A phenylalanine stands out on one helix of this target, an aromatic ring with leucine and isoleucine for company and an aspartate and an asparagine close by. The protein is the bacterial LPS-assembly lipoprotein LptE, and the binder is a helical minibinder of 85 residues. All structures here are modeled, and every effect on binding is a prediction drawn from them rather than a measurement.

Target sequence: MIRCFYLALILSSCAIDTSSINNSNYKFDSTVPLDIQFHIINDLIENDASELSFSEYGVNEYKILAGNSIRPLENEIKVSLSVKAVLNSESYEFSYIIKKIYNTNELNPLAENQRKEFIVMQSLDEIIQQINMEISKIEMQSIKS

Starting binder: SPAAEAANRAYEGNEEAFLARRLEIMFEYFAENPLLDESHFEKFKERFRRRTGIDINDLKPEHYNVLRRNFIGAMKIVMKERAKQ

This is the structural model for those sequences.
């Protein structure tokens, strides 16, 4: 009895495997790294979509140079993501791009890397917020129809 | 340092294998620890070191940050699923 209860409790606590993290209605192509997949899954609001497929994730960095300088003064980071949502058997596709400009720190590579990562994740959060709003609008329109 | 260079070479040469390995170790850790928070990444680093021989603290910031985000992301998913049950 106690052994069976203990095993059932452990199995219940470990019900999530790697396939559960990749929820069956969430799909990611090879452009979306695992840490980005987890972030999306955690930040998407619960919704009625039967499929959410994410693709074309990209982070592009562009150096901005002063006219007489070979040292960049600013970087532009572009974060992109595409999503296909299937709601009530209808397919909706959205593509998002967020661009942010920040000053470079040429003397401290660690701090610059941390700043870049923060800006990328902040941009991703803005994209996810837009996705949440768009799905919510579609769901509200379907109810009123 | 020579230890950090060796750790990064081993990690970078086997990234796909270490992806599967870190998920295995993470879920083993979660199974043993019903209450989780972000500070538990320190305990995960110790377990990873024992299981793989790689000290996460020796890895380049880009690898370190990905591992930390993987841990926290997986932890939040597990905690959400536990709260539903």
């Amino acid at each position: 009895m106690i052994r069976c209860f203990y095993l059932a409790l452990i199995l219940s606590s470990c019900a999530i495997d790697t396939s559960s993290i990749n929820n069956s209605n969430y799909k990611f192509d090879s452009t979306v790294p695992l840490d980005i997949q987890f972030h999306i899954i955690n930040d998407l609001i619960e919704n009625d979509a039967s499929e959410l497929s994410f693709s074309e994730y990209g982070v592009n960095e562009y150096k901005i140079l002063a006219g007489n300088s070979i040292r960049p003064l600013e970087n532009e980071i572009k974060v992109s993501l595409s999503v296909k949502a299937v709601l009530n058997s209808e397919s909706y596709e959205f593509s998002y791009i967020i661009k942010k400009i920040y000053n470079t720190n040429e003397l401290n590579p660690l701090a610059e890397n941390q700043r870049k990562e923060f800006i990328v994740m902040q941009s991703l959060d803005e994209i996810i917020q837009q996705i949440n709003m768009e799905i919510s609008k579609i769901e509200m329109q379907s109810i009123k129809s | 340092s020579p230890a950090a260079e060796a750790a990064n070479r081993a990690y970078e040469g086997n990234e796909e294998a270490f992806l599967a390995r870190r998920l295995e170790i993470m879920f083993e850790y979660f199974a043993e620890n019903p209450l989780l928070d972000e500070s538990h990444f320190e305990k995960f680093k110790e377990r990873f070191r024992r299981r793989t021989g790689i000290d996460i603290n020796d890895l380049k910031p880009e690898h370190y940050n990905v591992l930390r985000r993987n841990f926290i992301g997986a932890m939040k998913i597990v905690m959400k699923e536990r709260a539903k049950q």

That ring is the target's Phe38. The binder faces the site mainly with its fourth helix, helped by its second. Each variant makes one substitution in the running best, initially the starting binder, and is compared with it.

What happens on changing asparagine 70 to isoleucine? Asn70, on the binder's fourth helix, makes a hydrogen bond to the backbone of the target's Asp35.

Result: predicted binding is much stronger, and this variant becomes the running best. The binder shifts, and Ile70 rests against the target's Leu34, Asp35 and Phe38. Covering the leucine and the aromatic ring with a hydrophobic side chain is probably worth more than the lost hydrogen bond.

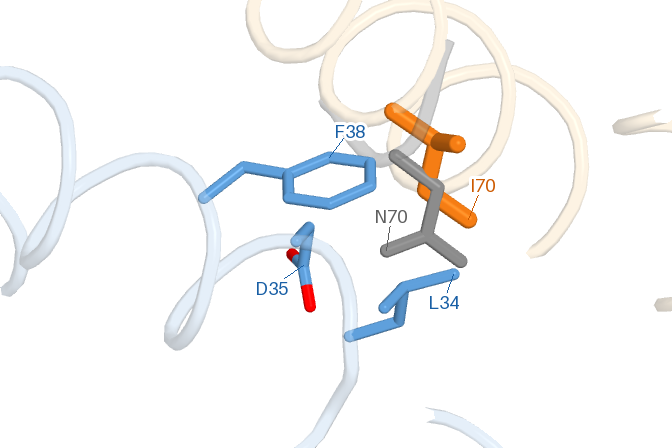
Asparagine 70 to isoleucine beside the target's Leu34, Asp35 and Phe38, with the old side chain in gray, the new one in orange and target residues in blue. The close-ups each come from a single predicted structure, whose polar contacts are dashed; some don't hold up in repeat predictions, and the text doesn't count them.

One turn back along that helix, what about valine 66 to serine? The binder's Val66 lies against the target's Asp35.

Result: the substitution is expected to hurt, so valine stays. Ser66 only grazes Asp35. Serine is smaller and unbranched, and it likely leaves unfilled some of the space that valine occupies.

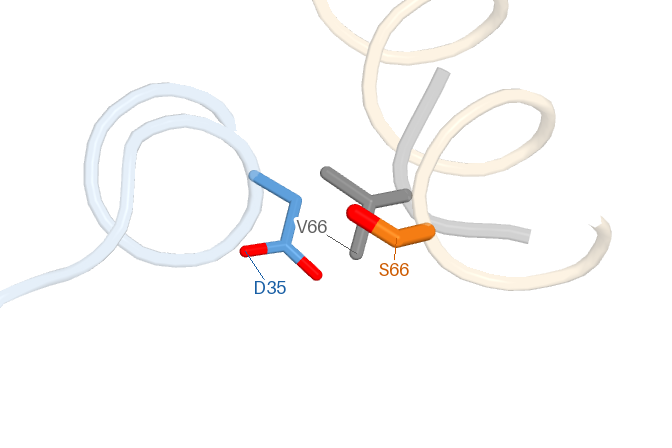
Valine 66 to serine, with the target's Asp35.

How does valine 66 to threonine compare? The contact at stake is again the one with the target's Asp35.

Result: predicted binding is about the same, and the running best keeps valine. The binder moves, but Thr66 stays against Asp35. Threonine has a hydroxyl like serine and a branched shape like valine, which suggests that shape matters more here than polarity.

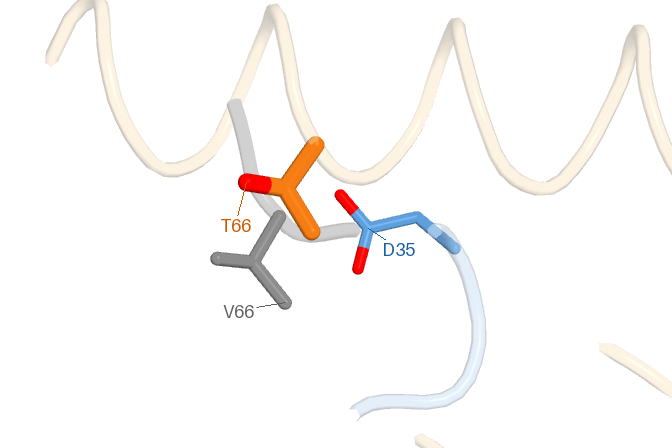
Valine 66 to threonine, with the target's Asp35.

What does isoleucine 70 to proline do? The binder's Ile70 touches the target's Leu34, Asp35 and Phe38.

Result: by the model, this variant is far less likely to bind, and Ile70 stays. No reliable bound arrangement emerges, so there are no new contacts to read. Proline lacks the backbone NH that a helix uses for hydrogen bonding, and it may distort the fourth helix as well as removing isoleucine's contacts.

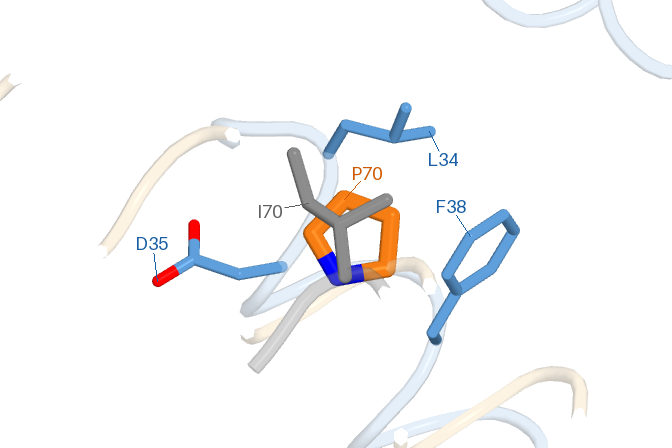
Isoleucine 70 to proline, laid onto the earlier design's pose, with the target's Leu34, Asp35 and Phe38.

Further along the fourth helix, what comes of lysine 80 to leucine? The binder's Lys80 donates a hydrogen bond to the backbone of the target's Asn42.

Result: predicted binding is much weaker, and the substitution is dropped. Leu80 makes only faint contact with Asn42. Its side chain is shorter and cannot donate a hydrogen bond, so it seems to give up a polar link without finding a hydrophobic surface in return.

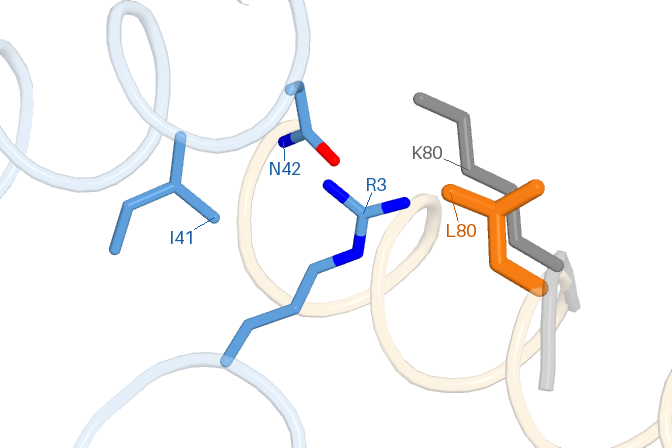
Lysine 80 to leucine, with the target's Arg3, Ile41 and Asn42.

And next door, glutamate 81 to leucine? In the running best, the binder's Glu81 sits against the target's Asp17.

Result: this substitution is expected to help, and it joins Ile70 in the running best. The binder repositions, leaving Leu81 just brushing the target's Ser20. So light a contact hardly explains the gain. A more plausible reason is that a negative charge no longer sits beside the negative Asp17.

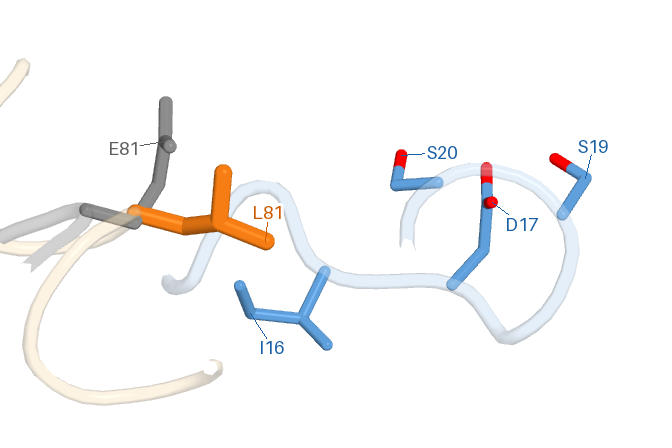
Glutamate 81 to leucine, with the target's Ile16, Asp17, Ser19 and Ser20.

What is the effect of lysine 76 to arginine? Lys76, also on the binder's fourth helix, leans on the target's Asn42.

Result: the model sees little difference in likely binding, so lysine remains. Arg76 keeps the Asn42 contact and adds a salt bridge to the target's Asp43. As the binder shifts, its Ala20 meets the target's Tyr6, and its Leu23 and Phe27 meet the target's Ile10. These additions bring no clear benefit, a reminder that extra contacts need not make a better design.

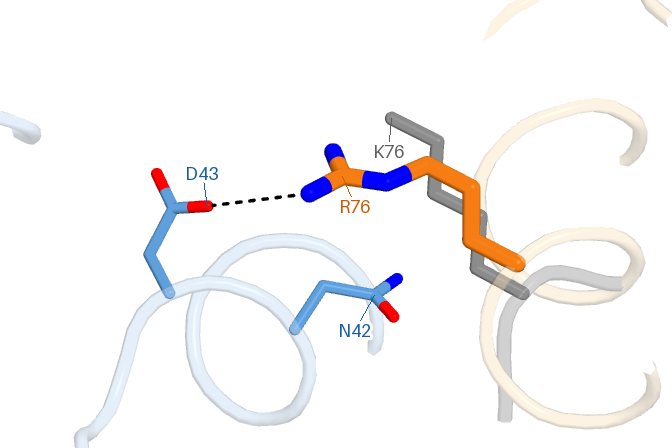
Lysine 76 to arginine, with the target's Asn42 and Asp43.

On the binder's second helix, what about glutamate 32 to leucine? Glu32 has no consistent contact with the target.

Result: the variant is far less likely to bind, by the model, and is set aside. It cannot be placed on the target with confidence, and the contacts do not explain why. The glutamate may support the binder's own structure, but that is a guess.

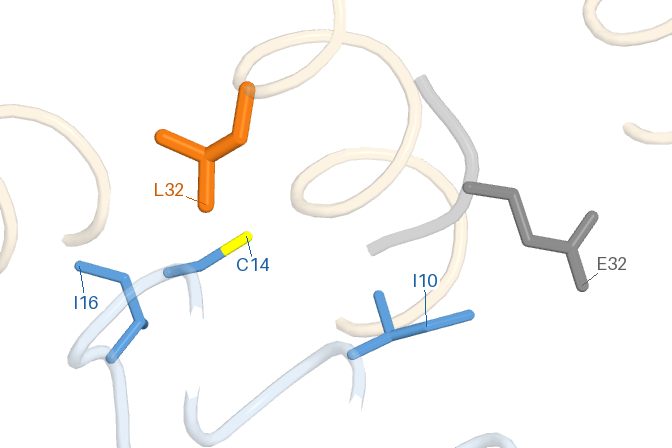
Glutamate 32 to leucine, laid onto the earlier design's pose, with the target's Ile10, Cys14 and Ile16.

With Leu81 now in the binder, how does valine 66 to serine fare? Val66 still rests against the target's Asp35.

Result: predicted binding is weaker here too, and valine is retained. Ser66 again scarcely reaches Asp35. The binder shifts so that its Leu23 touches the target's Phe38 and its Lys80 hydrogen bonds to the target's Asn42, but these do not make up the loss. The same outcome in two backgrounds supports the idea that this position needs valine's bulk.

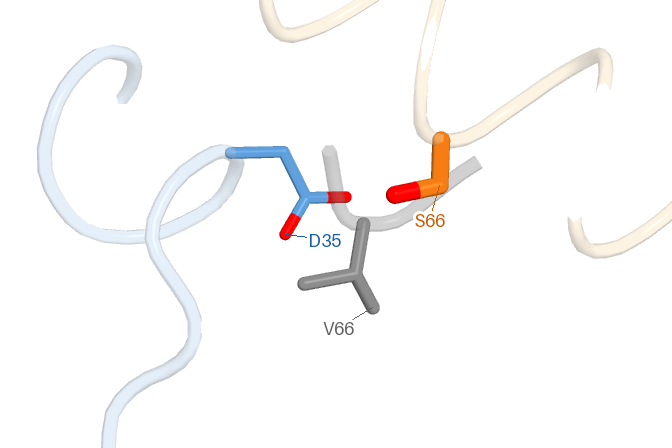
Valine 66 to serine in the binder carrying Leu81, with the target's Asp35.

What follows from arginine 22 to phenylalanine? Arg22 is on the binder's second helix and makes no lasting contact with the target.

Result: the model makes this variant more likely to bind, and Phe22 enters the running best alongside Ile70 and Leu81. The binder settles differently, yet Phe22 has no lasting target contact either. The effect is presumably indirect, perhaps through how the binder's helices fit together.

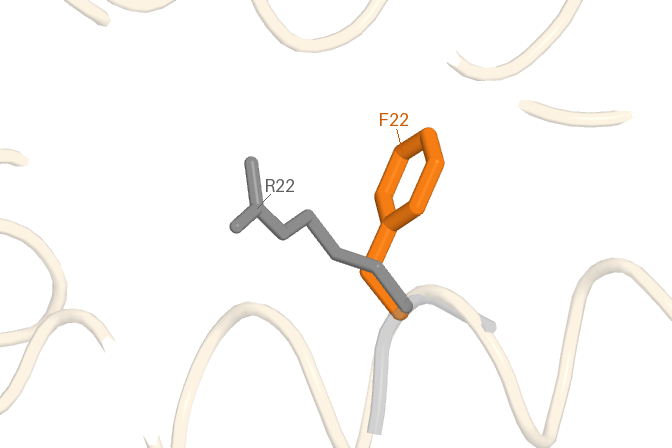
Arginine 22 to phenylalanine, with the old binder laid onto the new pose and no target residue close enough to draw.

Nearby, what does alanine 20 to aspartate do? In the running best, the binder's Ala20 does not regularly touch the target.

Result: predicted binding is essentially unchanged, and alanine stays. Asp20 reaches the target's Tyr6, while the binder's Phe27 loses contact with the target's Ile16. The gain and loss may cancel, or both may matter little.

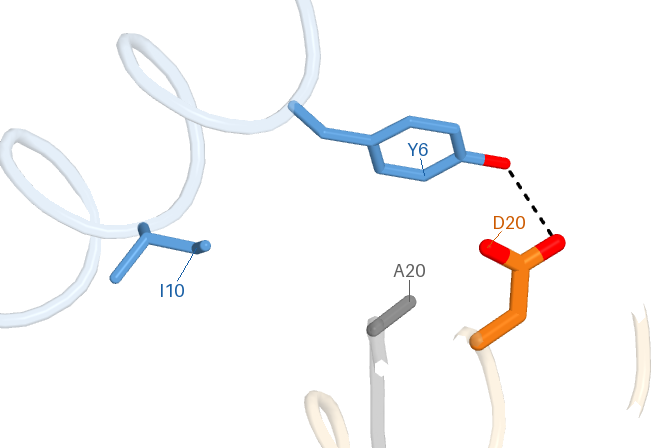
Alanine 20 to aspartate, with the target's Tyr6 and Ile10.

Back on the fourth helix, what happens with isoleucine 77 to tryptophan? The binder's Ile77 nestles among the target's Ile21, Phe38 and Ile41.

Result: the substitution is expected to hurt and is not carried forward. Trp77 still touches Ile21 and Phe38 but loses Ile41, and the binder's Lys76 comes away from the target's Asn42. The broad, rigid ring is probably a poorer fit for this hydrophobic patch, and it may push the neighboring residue out of reach.

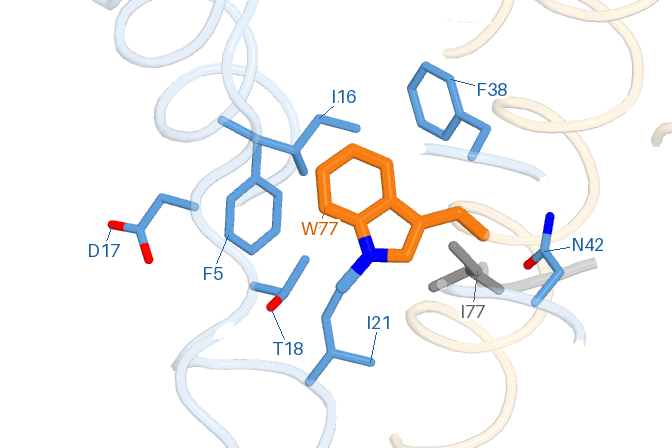
Isoleucine 77 to tryptophan, with target residues including Ile21, Phe38 and Asn42.

What about arginine 69 to glutamine? Arg69, on the binder's fourth helix, forms salt bridges with the target's Asp35 and Glu117 and lies against its Met121.

Result: predicted binding is far weaker, so arginine stays. The model finds no dependable placement for this variant. Glutamine is shorter and neutral, and it likely cannot tie the two acidic side chains together as arginine does.

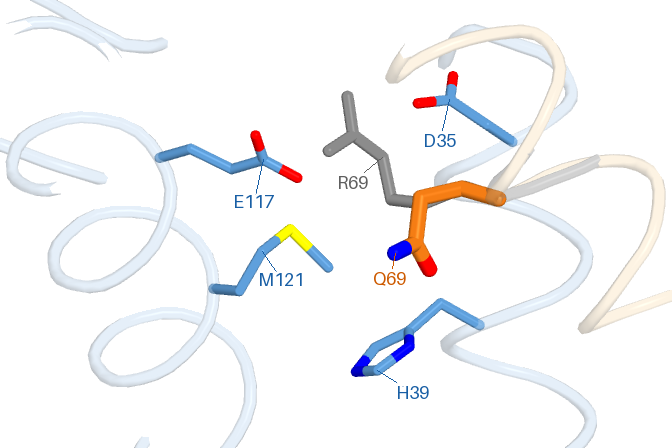
Arginine 69 to glutamine, laid onto the earlier design's pose, with the target's Asp35, His39, Glu117 and Met121.

How does glutamate 16 to aspartate turn out? Glu16, on the binder's second helix, touches the target's Ile2.

Result: the variant is about as likely to bind, by the model, and glutamate is kept. The shorter Asp16 has no regular target contact, while the binder's Pro61 picks up one with the target's Leu110. The Ile2 contact appears to be dispensable.

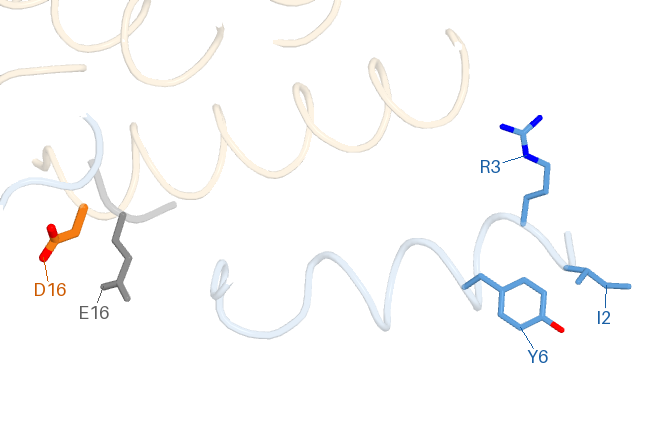
Glutamate 16 to aspartate, with the target's Ile2, Arg3 and Tyr6.

What comes of arginine 69 to lysine? The binder's Arg69 still bridges the target's Asp35 and Glu117, next to its Met121.

Result: this is expected to hurt badly, and Arg69 remains. As with glutamine, no trustworthy complex emerges. Lysine keeps the positive charge, so charge alone seems insufficient. Arginine's longer reach and flat guanidinium group, which donates hydrogen bonds in several directions, probably let it hold both carboxylates at once.

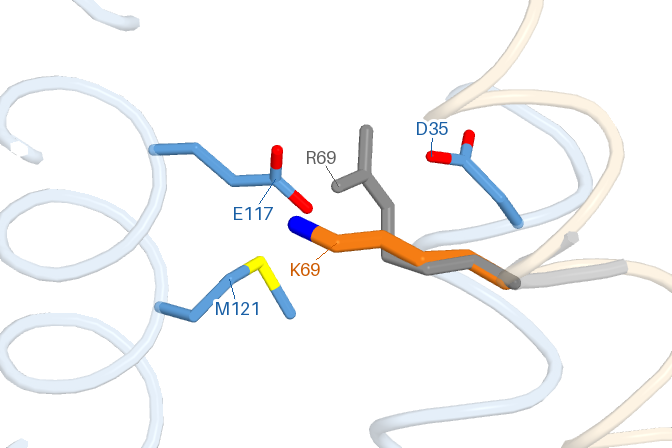
Arginine 69 to lysine, laid onto the earlier design's pose, with the target's Asp35, Glu117 and Met121.

And leucine 81 to methionine? The binder's Leu81 now lightly touches the target's Ser20 and Ile21.

Result: predicted binding holds about level, and leucine stays. Met81 makes fuller contact with Ile21, to no clear advantage. This fits the idea that losing glutamate's charge matters more than which hydrophobic residue replaces it.

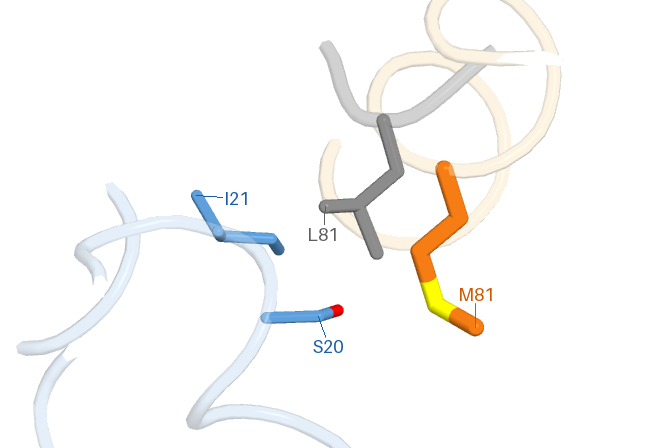
Leucine 81 to methionine, with the target's Ser20 and Ile21.

The best design overall carries three substitutions: asparagine 70 to isoleucine, glutamate 81 to leucine and arginine 22 to phenylalanine. Its predicted binding is much stronger than the starting binder's, and the model is confident of its interface.

Final binder: SPAAEAANRAYEGNEEAFLARFLEIMFEYFAENPLLDESHFEKFKERFRRRTGIDINDLKPEHYNVLRRIFIGAMKIVMKLRAKQ

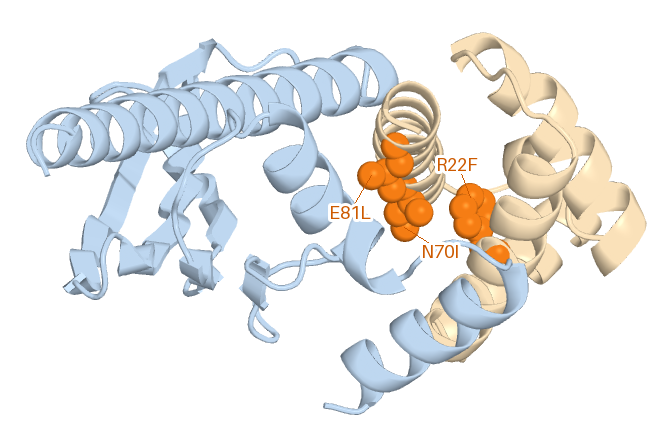
The final complex, with the target in pale blue, the binder in pale orange and the side chains that differ from the start as orange spheres.

For this target, the predictions favor a binder whose fourth helix combines hydrophobic fit with precisely placed polar groups. Isoleucine at binder position 70 covers the target's Leu34 and Phe38, and isoleucine at 77 fits among its Ile21, Phe38 and Ile41. Arginine at 69 spans the target's Asp35 and Glu117, while a small branched residue at 66, valine or threonine, sits against Asp35. Near the target's Asn42, lysine or arginine serves at 76, and lysine is preferred to leucine at 80, although its hydrogen bond is not a steady feature of the final model. Position 81 does better with leucine or methionine than with glutamate.

On the binder's second helix, Leu23 and Phe27 add hydrophobic contact around the target's Ile10, though neither is tested by substitution. Phenylalanine at 22 and glutamate at 32 are favored for reasons the contacts do not reveal. The predictions argue against proline at 70, tryptophan at 77, serine at 66, leucine at 32 or 80, and trading Arg69 for glutamine or even lysine.